The target is a thiol-disulfide isomerase/thioredoxin from Hymenobacter.

Target sequence (residues written without a prefix): MPVTKATDADFQQLLQDNEKVVVKYYADWCGNCRLFSPKFKRLAEAHEGIAFLDVNAETSPEARKLASVTNLPFFAVFRNGELVETVAASKEEAVASLISRLN

Starting antibody Fv (heavy chain H: and light chain L:, each numbered sequentially): VH: QVQLVQSGAEVKKPGASVKVSCKASGYTFTDYYLHWVRQAPGQGLEWIGYINTDDGHAYYNQKFKNRVTMTRDTSTSTAYMELSRLRSEDTAVYYCARDTVIEDVDLLVMDIWGQGTTLTVSS VL: DIQMTQSPSSLSASVGDRVTITCKASQSIYNGKNNLLNWYQQKPGKAPKLLIYAASSLASGVPSRFSGSGSGTDFTLTISPVQAEDFATYYCQQDFIFPATFGAGTKLELK

Every structure and binding outcome here is a prediction from a modeled interface, not a measurement.

## Round 1: H:L107V

H:L107V makes predicted binding much stronger than in the starting design, and the variant becomes the current lead. Leucine and valine at this CDR-H3 position both only graze L35, on a target helix. The shorter, branched side chain may suit the loop's conformation, but the contacts do not explain the gain.

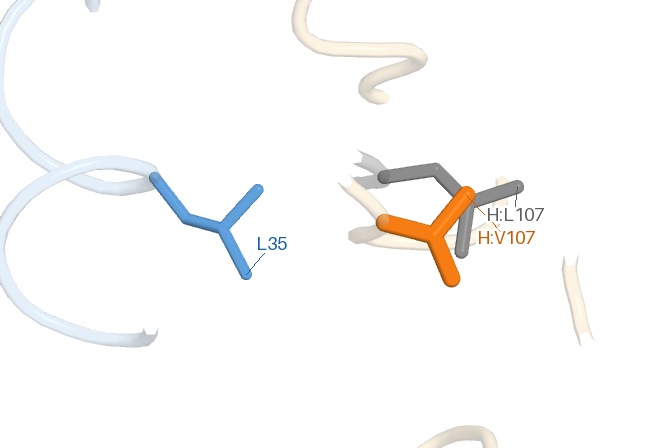
H:L107V beside target L35, with the old side chain in gray, the new one in orange and the target residue in blue. Here and below, any dashes link polar atoms that lie close in one sampled model; a bond that most other predictions lack is treated as absent in the text.

## Round 2: L:L36F

When L:L36F is applied, binding should stay about the same, so the current lead is kept. The CDR-L1 leucine rests against target L35, whereas phenylalanine lies against G31 and N32. H:L108 trades L35 for G31, and H:D106 picks up L35. The larger ring seems to redistribute packing without improving it.

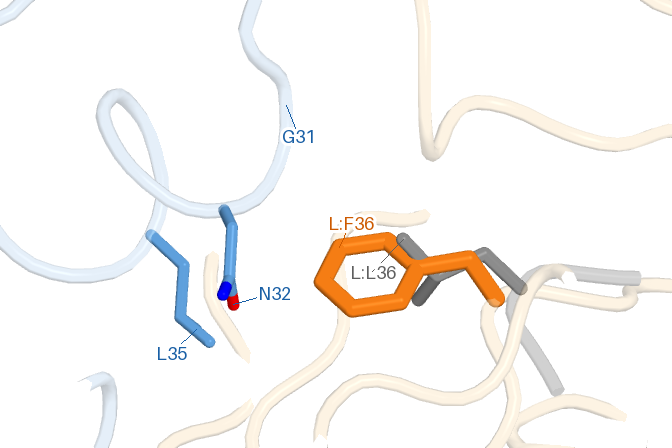
L:L36F with target G31, N32 and L35.

## Round 3: H:Y33E

The H:Y33E variant is predicted to engage the target far less strongly than the current lead does. The CDR-H1 tyrosine packs against R34. Glutamate keeps that contact and adds a salt bridge, but the new charge pair apparently cannot replace a broad ring lying against arginine.

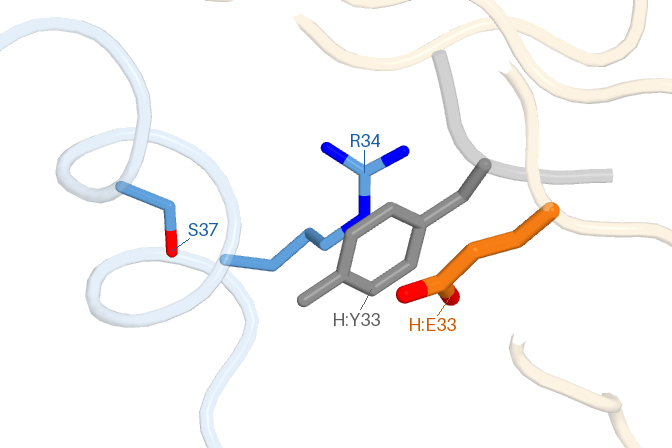
H:Y33E with target R34 and S37.

## Round 4: H:Y59I

H:Y59I makes modeled binding much weaker. The CDR-H2 tyrosine covers D28 and W29 in a target loop, while isoleucine reaches only D28. H:Y50 gains contact with R34, but the light chain loses hydrogen bonds from L:N31 to N32 and L:F96 to G31, along with L:L36 packing against L35. The ring may therefore help seat both chains.

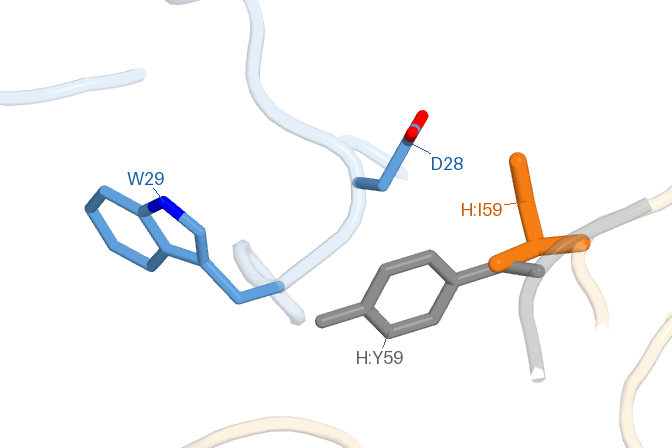
H:Y59I beside target D28 and W29.

## Round 5: H:Y50R/H:Y59F

With H:Y50R/H:Y59F applied, binding should weaken sharply. In the current lead, H:Y50 hydrogen-bonds to the D28 backbone and H:Y59 lies against D28 and W29. The double mutant cannot be placed reliably on the target, so its contacts are unknown, and this round alone cannot assign the loss to either mutation.

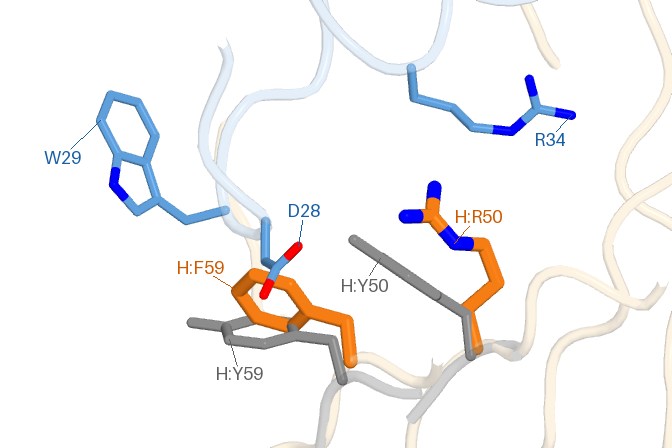
H:Y50R/H:Y59F laid onto the current lead's pose, with target D28, W29 and R34.

## Round 6: H:H57K

The H:H57K variant is expected to hold the target far more weakly than the current lead. The CDR-H2 histidine both packs against D28 and hydrogen-bonds to it, while lysine finds no lasting contact. Although its charge complements aspartate, the flexible lysine probably lacks the geometry that the compact ring supplies.

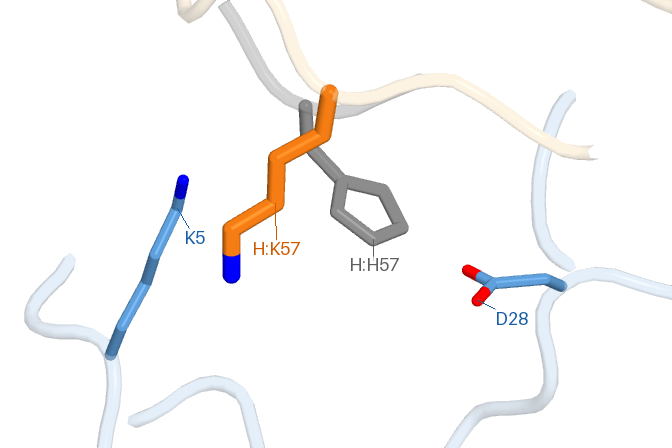
H:H57K with target K5 and D28.

## Round 7: H:V101I

H:V101I makes predicted binding stronger and is carried into the current lead. Valine in CDR-H3 already touches L35 and P38. Isoleucine keeps both and also reaches R34, suggesting that one extra carbon fills space along the target helix while preserving the hydrophobic fit.

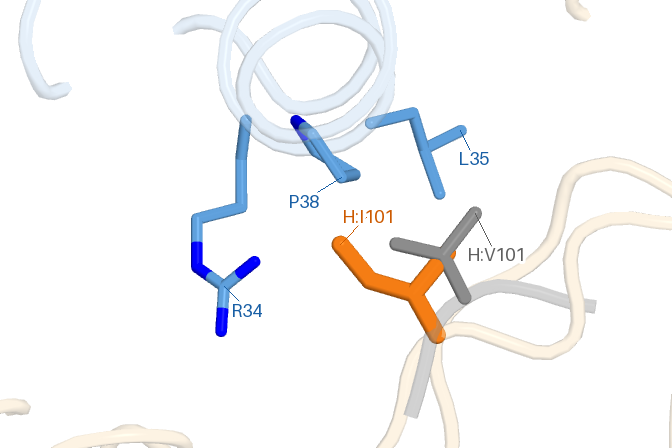
H:V101I against target R34, L35 and P38.

## Round 8: H:Y59V

When H:Y59V is applied, the hold on the target should weaken. Like isoleucine, valine keeps D28 and gives up W29. H:Y50 also loses its hydrogen bond to the D28 backbone, and H:H57 its packing against D28. A new salt bridge from H:D54 to K41 and L:F98 contacts with G31 and R34 do not make up the difference.

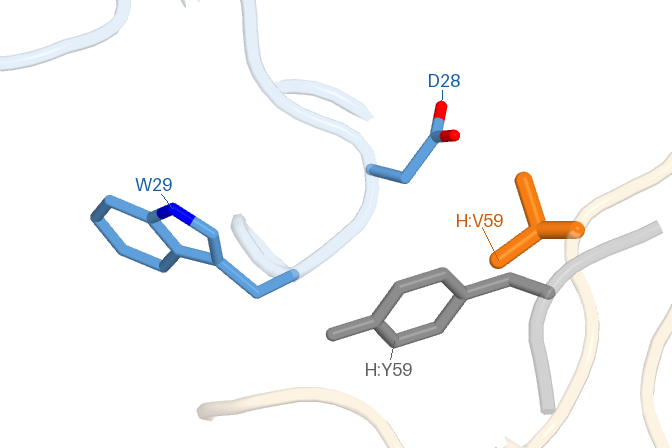
H:Y59V beside target D28 and W29.

## Round 9: H:Y59K

The H:Y59K variant is computed to engage the target much less strongly than the current lead. No reliable bound arrangement emerges, so there is no evidence that lysine pairs with D28. Losing the ring that spans D28 and W29 is a plausible cause, as with isoleucine and valine.

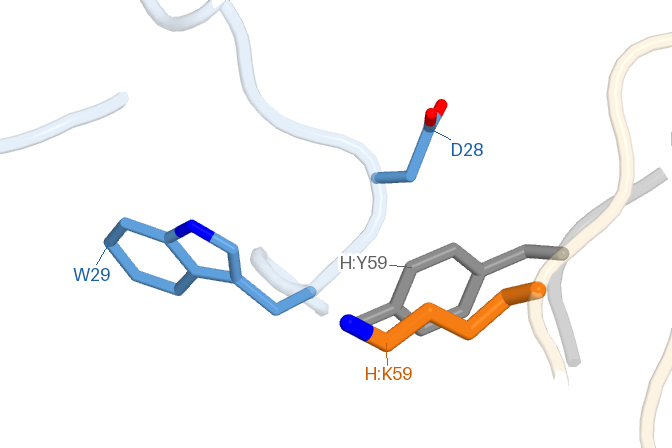
H:Y59K with target D28 and W29.

## Round 10: H:Y50R

H:Y50R alone makes predicted binding much weaker. Arginine retains the hydrogen bond to the D28 backbone but brings a positive charge close to R34, which likely repels it. The binder shifts, gaining a hydrogen bond from H:D55 to Y26 and losing the contacts of L:L36 with L35, L:F96 with G31 and L:I97 with W29. This mutation could account for round 5, leaving the effect of H:Y59F unresolved.

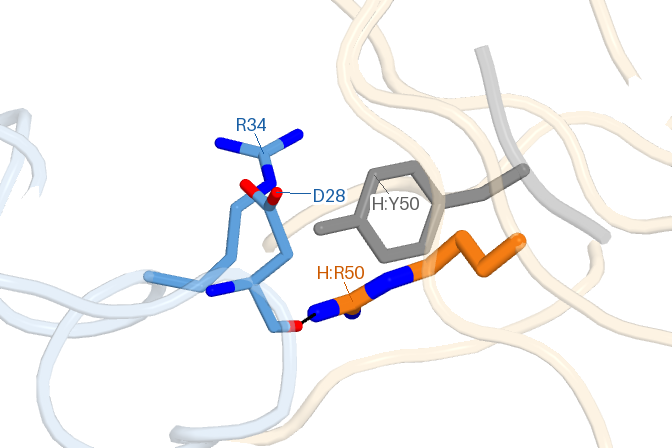
H:Y50R with target D28 and R34.

## Round 11: H:Y33F

With H:Y33F in place, binding should be essentially unchanged, and the current lead keeps its tyrosine. Phenylalanine lies against R34 as tyrosine does, which suggests that the ring does the work and the hydroxyl adds little.

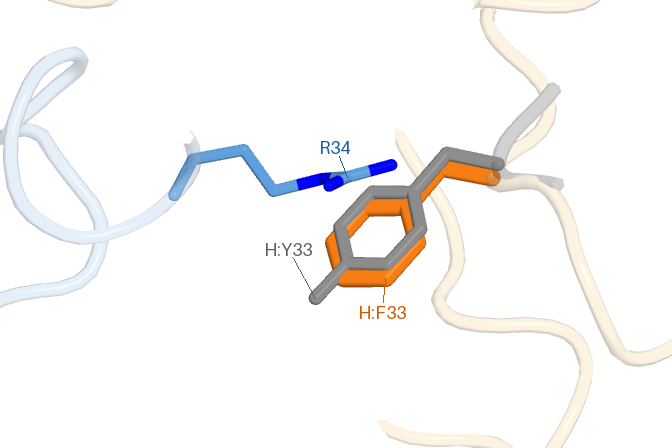
H:Y33F beside target R34.

## Round 12: H:Y33D

The H:Y33D variant is predicted to bind less strongly than the current lead. Aspartate replaces packing against R34 with a salt bridge. H:I101 and H:L108 also lose R34, while H:Y50 and L:F98 gain it. As with glutamate, an opposite charge seems a poor exchange for the ring.

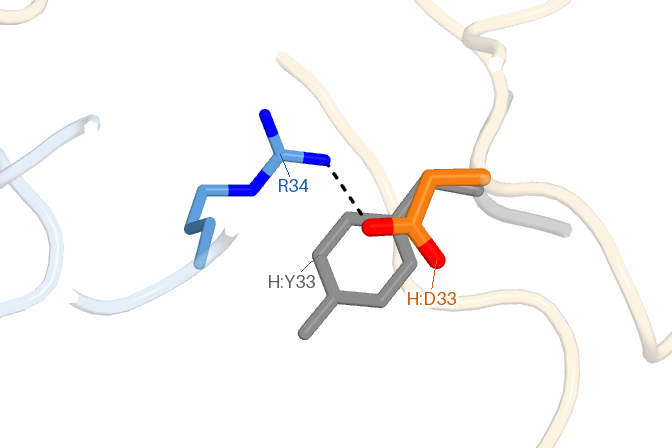
H:Y33D beside target R34.

## Round 13: H:Y50H/H:L108W

H:Y50H/H:L108W makes modeled binding much weaker. Histidine loses the tyrosine's hydrogen bond to the D28 backbone and only brushes R34. Tryptophan keeps the leucine's contacts with R34 and L35, but H:I101 loses R34 and P38. The light chain gains packing, through L:N31 against N32 and L:F98 against G31 and R34. The missing bond, crowding in CDR-H3 or both could be responsible.

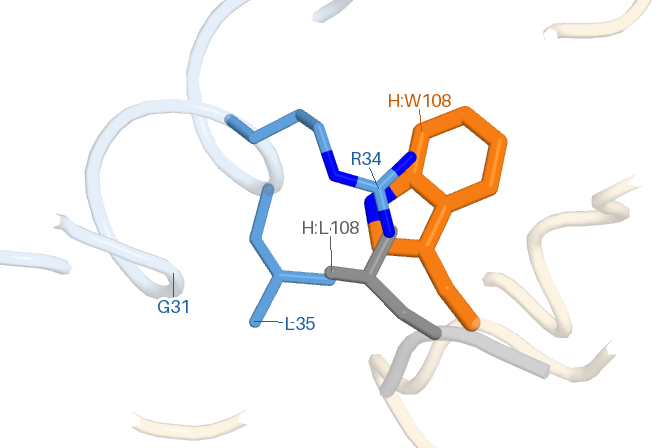
The H:L108W mutation with target G31, R34 and L35.

## Round 14: H:D99W

When H:D99W is applied, binding should fall steeply. The CDR-H3 aspartate forms a salt bridge with R34, whereas tryptophan hardly meets that residue, and L:I97 loses contact with W29. Unlike H:Y33, this position appears to serve R34 through charge, although the added bulk may also hurt.

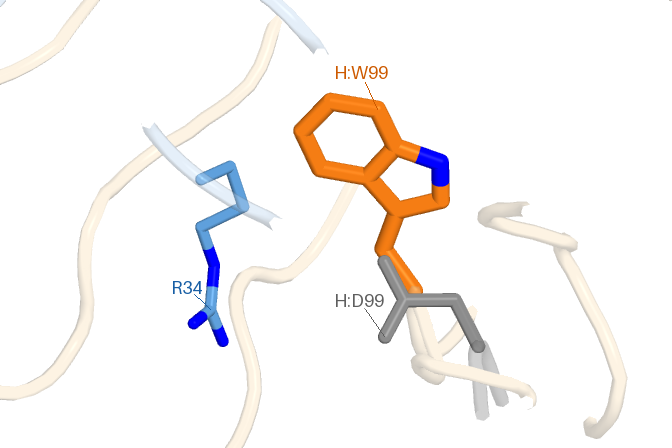
H:D99W beside target R34.

## Round 15: H:Y33R

The H:Y33R variant is expected to engage the target far less strongly than the current lead. Its placement is too uncertain to read contacts from. Arginine removes the ring that lies against R34 and would put a like charge nearby, both plausible reasons for the loss.

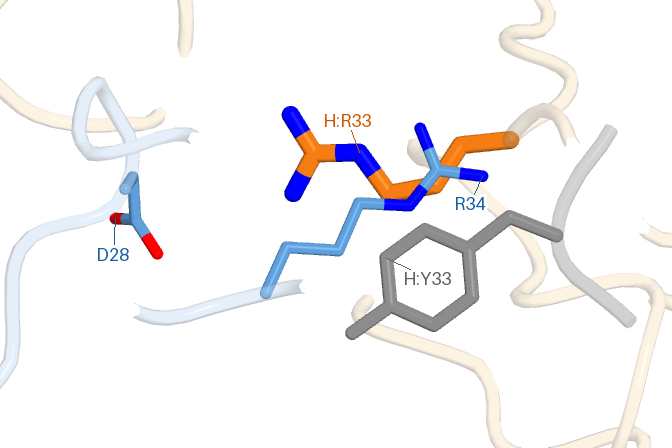
H:Y33R with target D28 and R34.

## Round 16: L:I97Q/L:F98M

L:I97Q/L:F98M makes little difference to predicted binding and is not carried forward. Both CDR-L3 positions still pack against W29, and L:M98 keeps the main-chain hydrogen bond to its backbone. H:L108 gains contact with G31. The tolerance may arise because that bond needs no particular side chain and both replacements are long enough to reach W29.

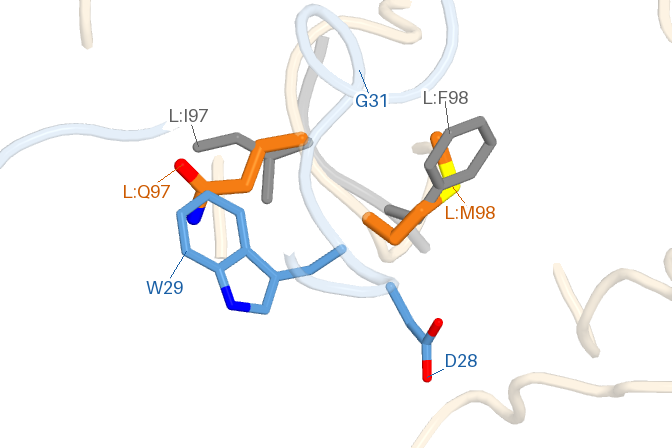
L:I97Q/L:F98M with target D28, W29 and G31.

## Round 17: L:F96L/L:F98M

When L:F96L/L:F98M is applied, binding should strengthen, and this variant becomes the current lead. L:L96 preserves the backbone-to-backbone hydrogen bond with G31, and L:M98 both the backbone bond and the packing with W29. H:L108 gains G31, while L:I97 loses W29. The same G31 contact appears in round 16 without a net benefit, so the contacts leave the gain unexplained. That comparison hints at L:F96L, but neither mutation is tested alone.

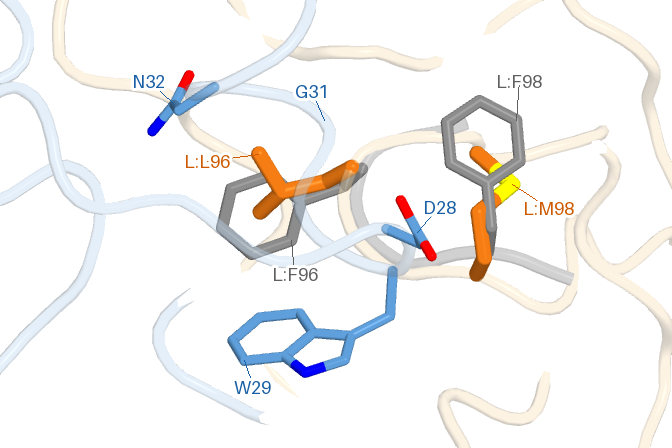
L:F96L/L:F98M with target D28, W29, G31 and N32.

## The best design and what the target wants

The best design carries H:L107V/H:V101I/L:F96L/L:F98M. Its interface is modeled with confidence, and it is predicted to bind far more strongly than the starting design.

Final sequence: VH: QVQLVQSGAEVKKPGASVKVSCKASGYTFTDYYLHWVRQAPGQGLEWIGYINTDDGHAYYNQKFKNRVTMTRDTSTSTAYMELSRLRSEDTAVYYCARDTIIEDVDVLVMDIWGQGTTLTVSS VL: DIQMTQSPSSLSASVGDRVTITCKASQSIYNGKNNLLNWYQQKPGKAPKLLIYAASSLASGVPSRFSGSGSGTDFTLTISPVQAEDFATYYCQQDLIMPATFGAGTKLELK

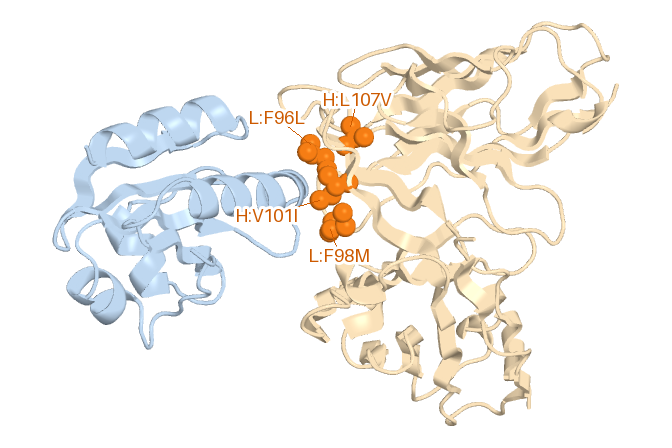
The final complex, with the target in pale blue, the binder in pale orange and the side chains changed by H:L107V/H:V101I/L:F96L/L:F98M as orange spheres.

Along the target helix, the predictions favor surrounding R34 with an aromatic ring at H:33, either tyrosine or phenylalanine, and an aspartate at H:99. Aliphatic H:I101 and H:L108 together cover G31, R34, L35 and P38, and valine is preferred to leucine at H:107 despite making little contact. Acidic H:E103 and H:D106 pair with R42 and K39, though neither is varied here.

At the D28 and W29 loop, the predictions favor keeping H:Y50, H:H57 and H:Y59 for their hydrogen bonds and ring packing. The light chain contributes backbone hydrogen bonds from L:N31 to S90, L:96 to G31 and L:98 to W29. Its CDR-L3 side chains are more open to change, with L:L96 and L:M98 the best pairing tried.

The changes to avoid are charged residues at H:33, arginine at H:50, lysine at H:57, aliphatic residues or lysine at H:59, tryptophan at H:99 and the H:Y50H/H:L108W pair. In these models, a new salt bridge does not repay the loss of a well-placed ring.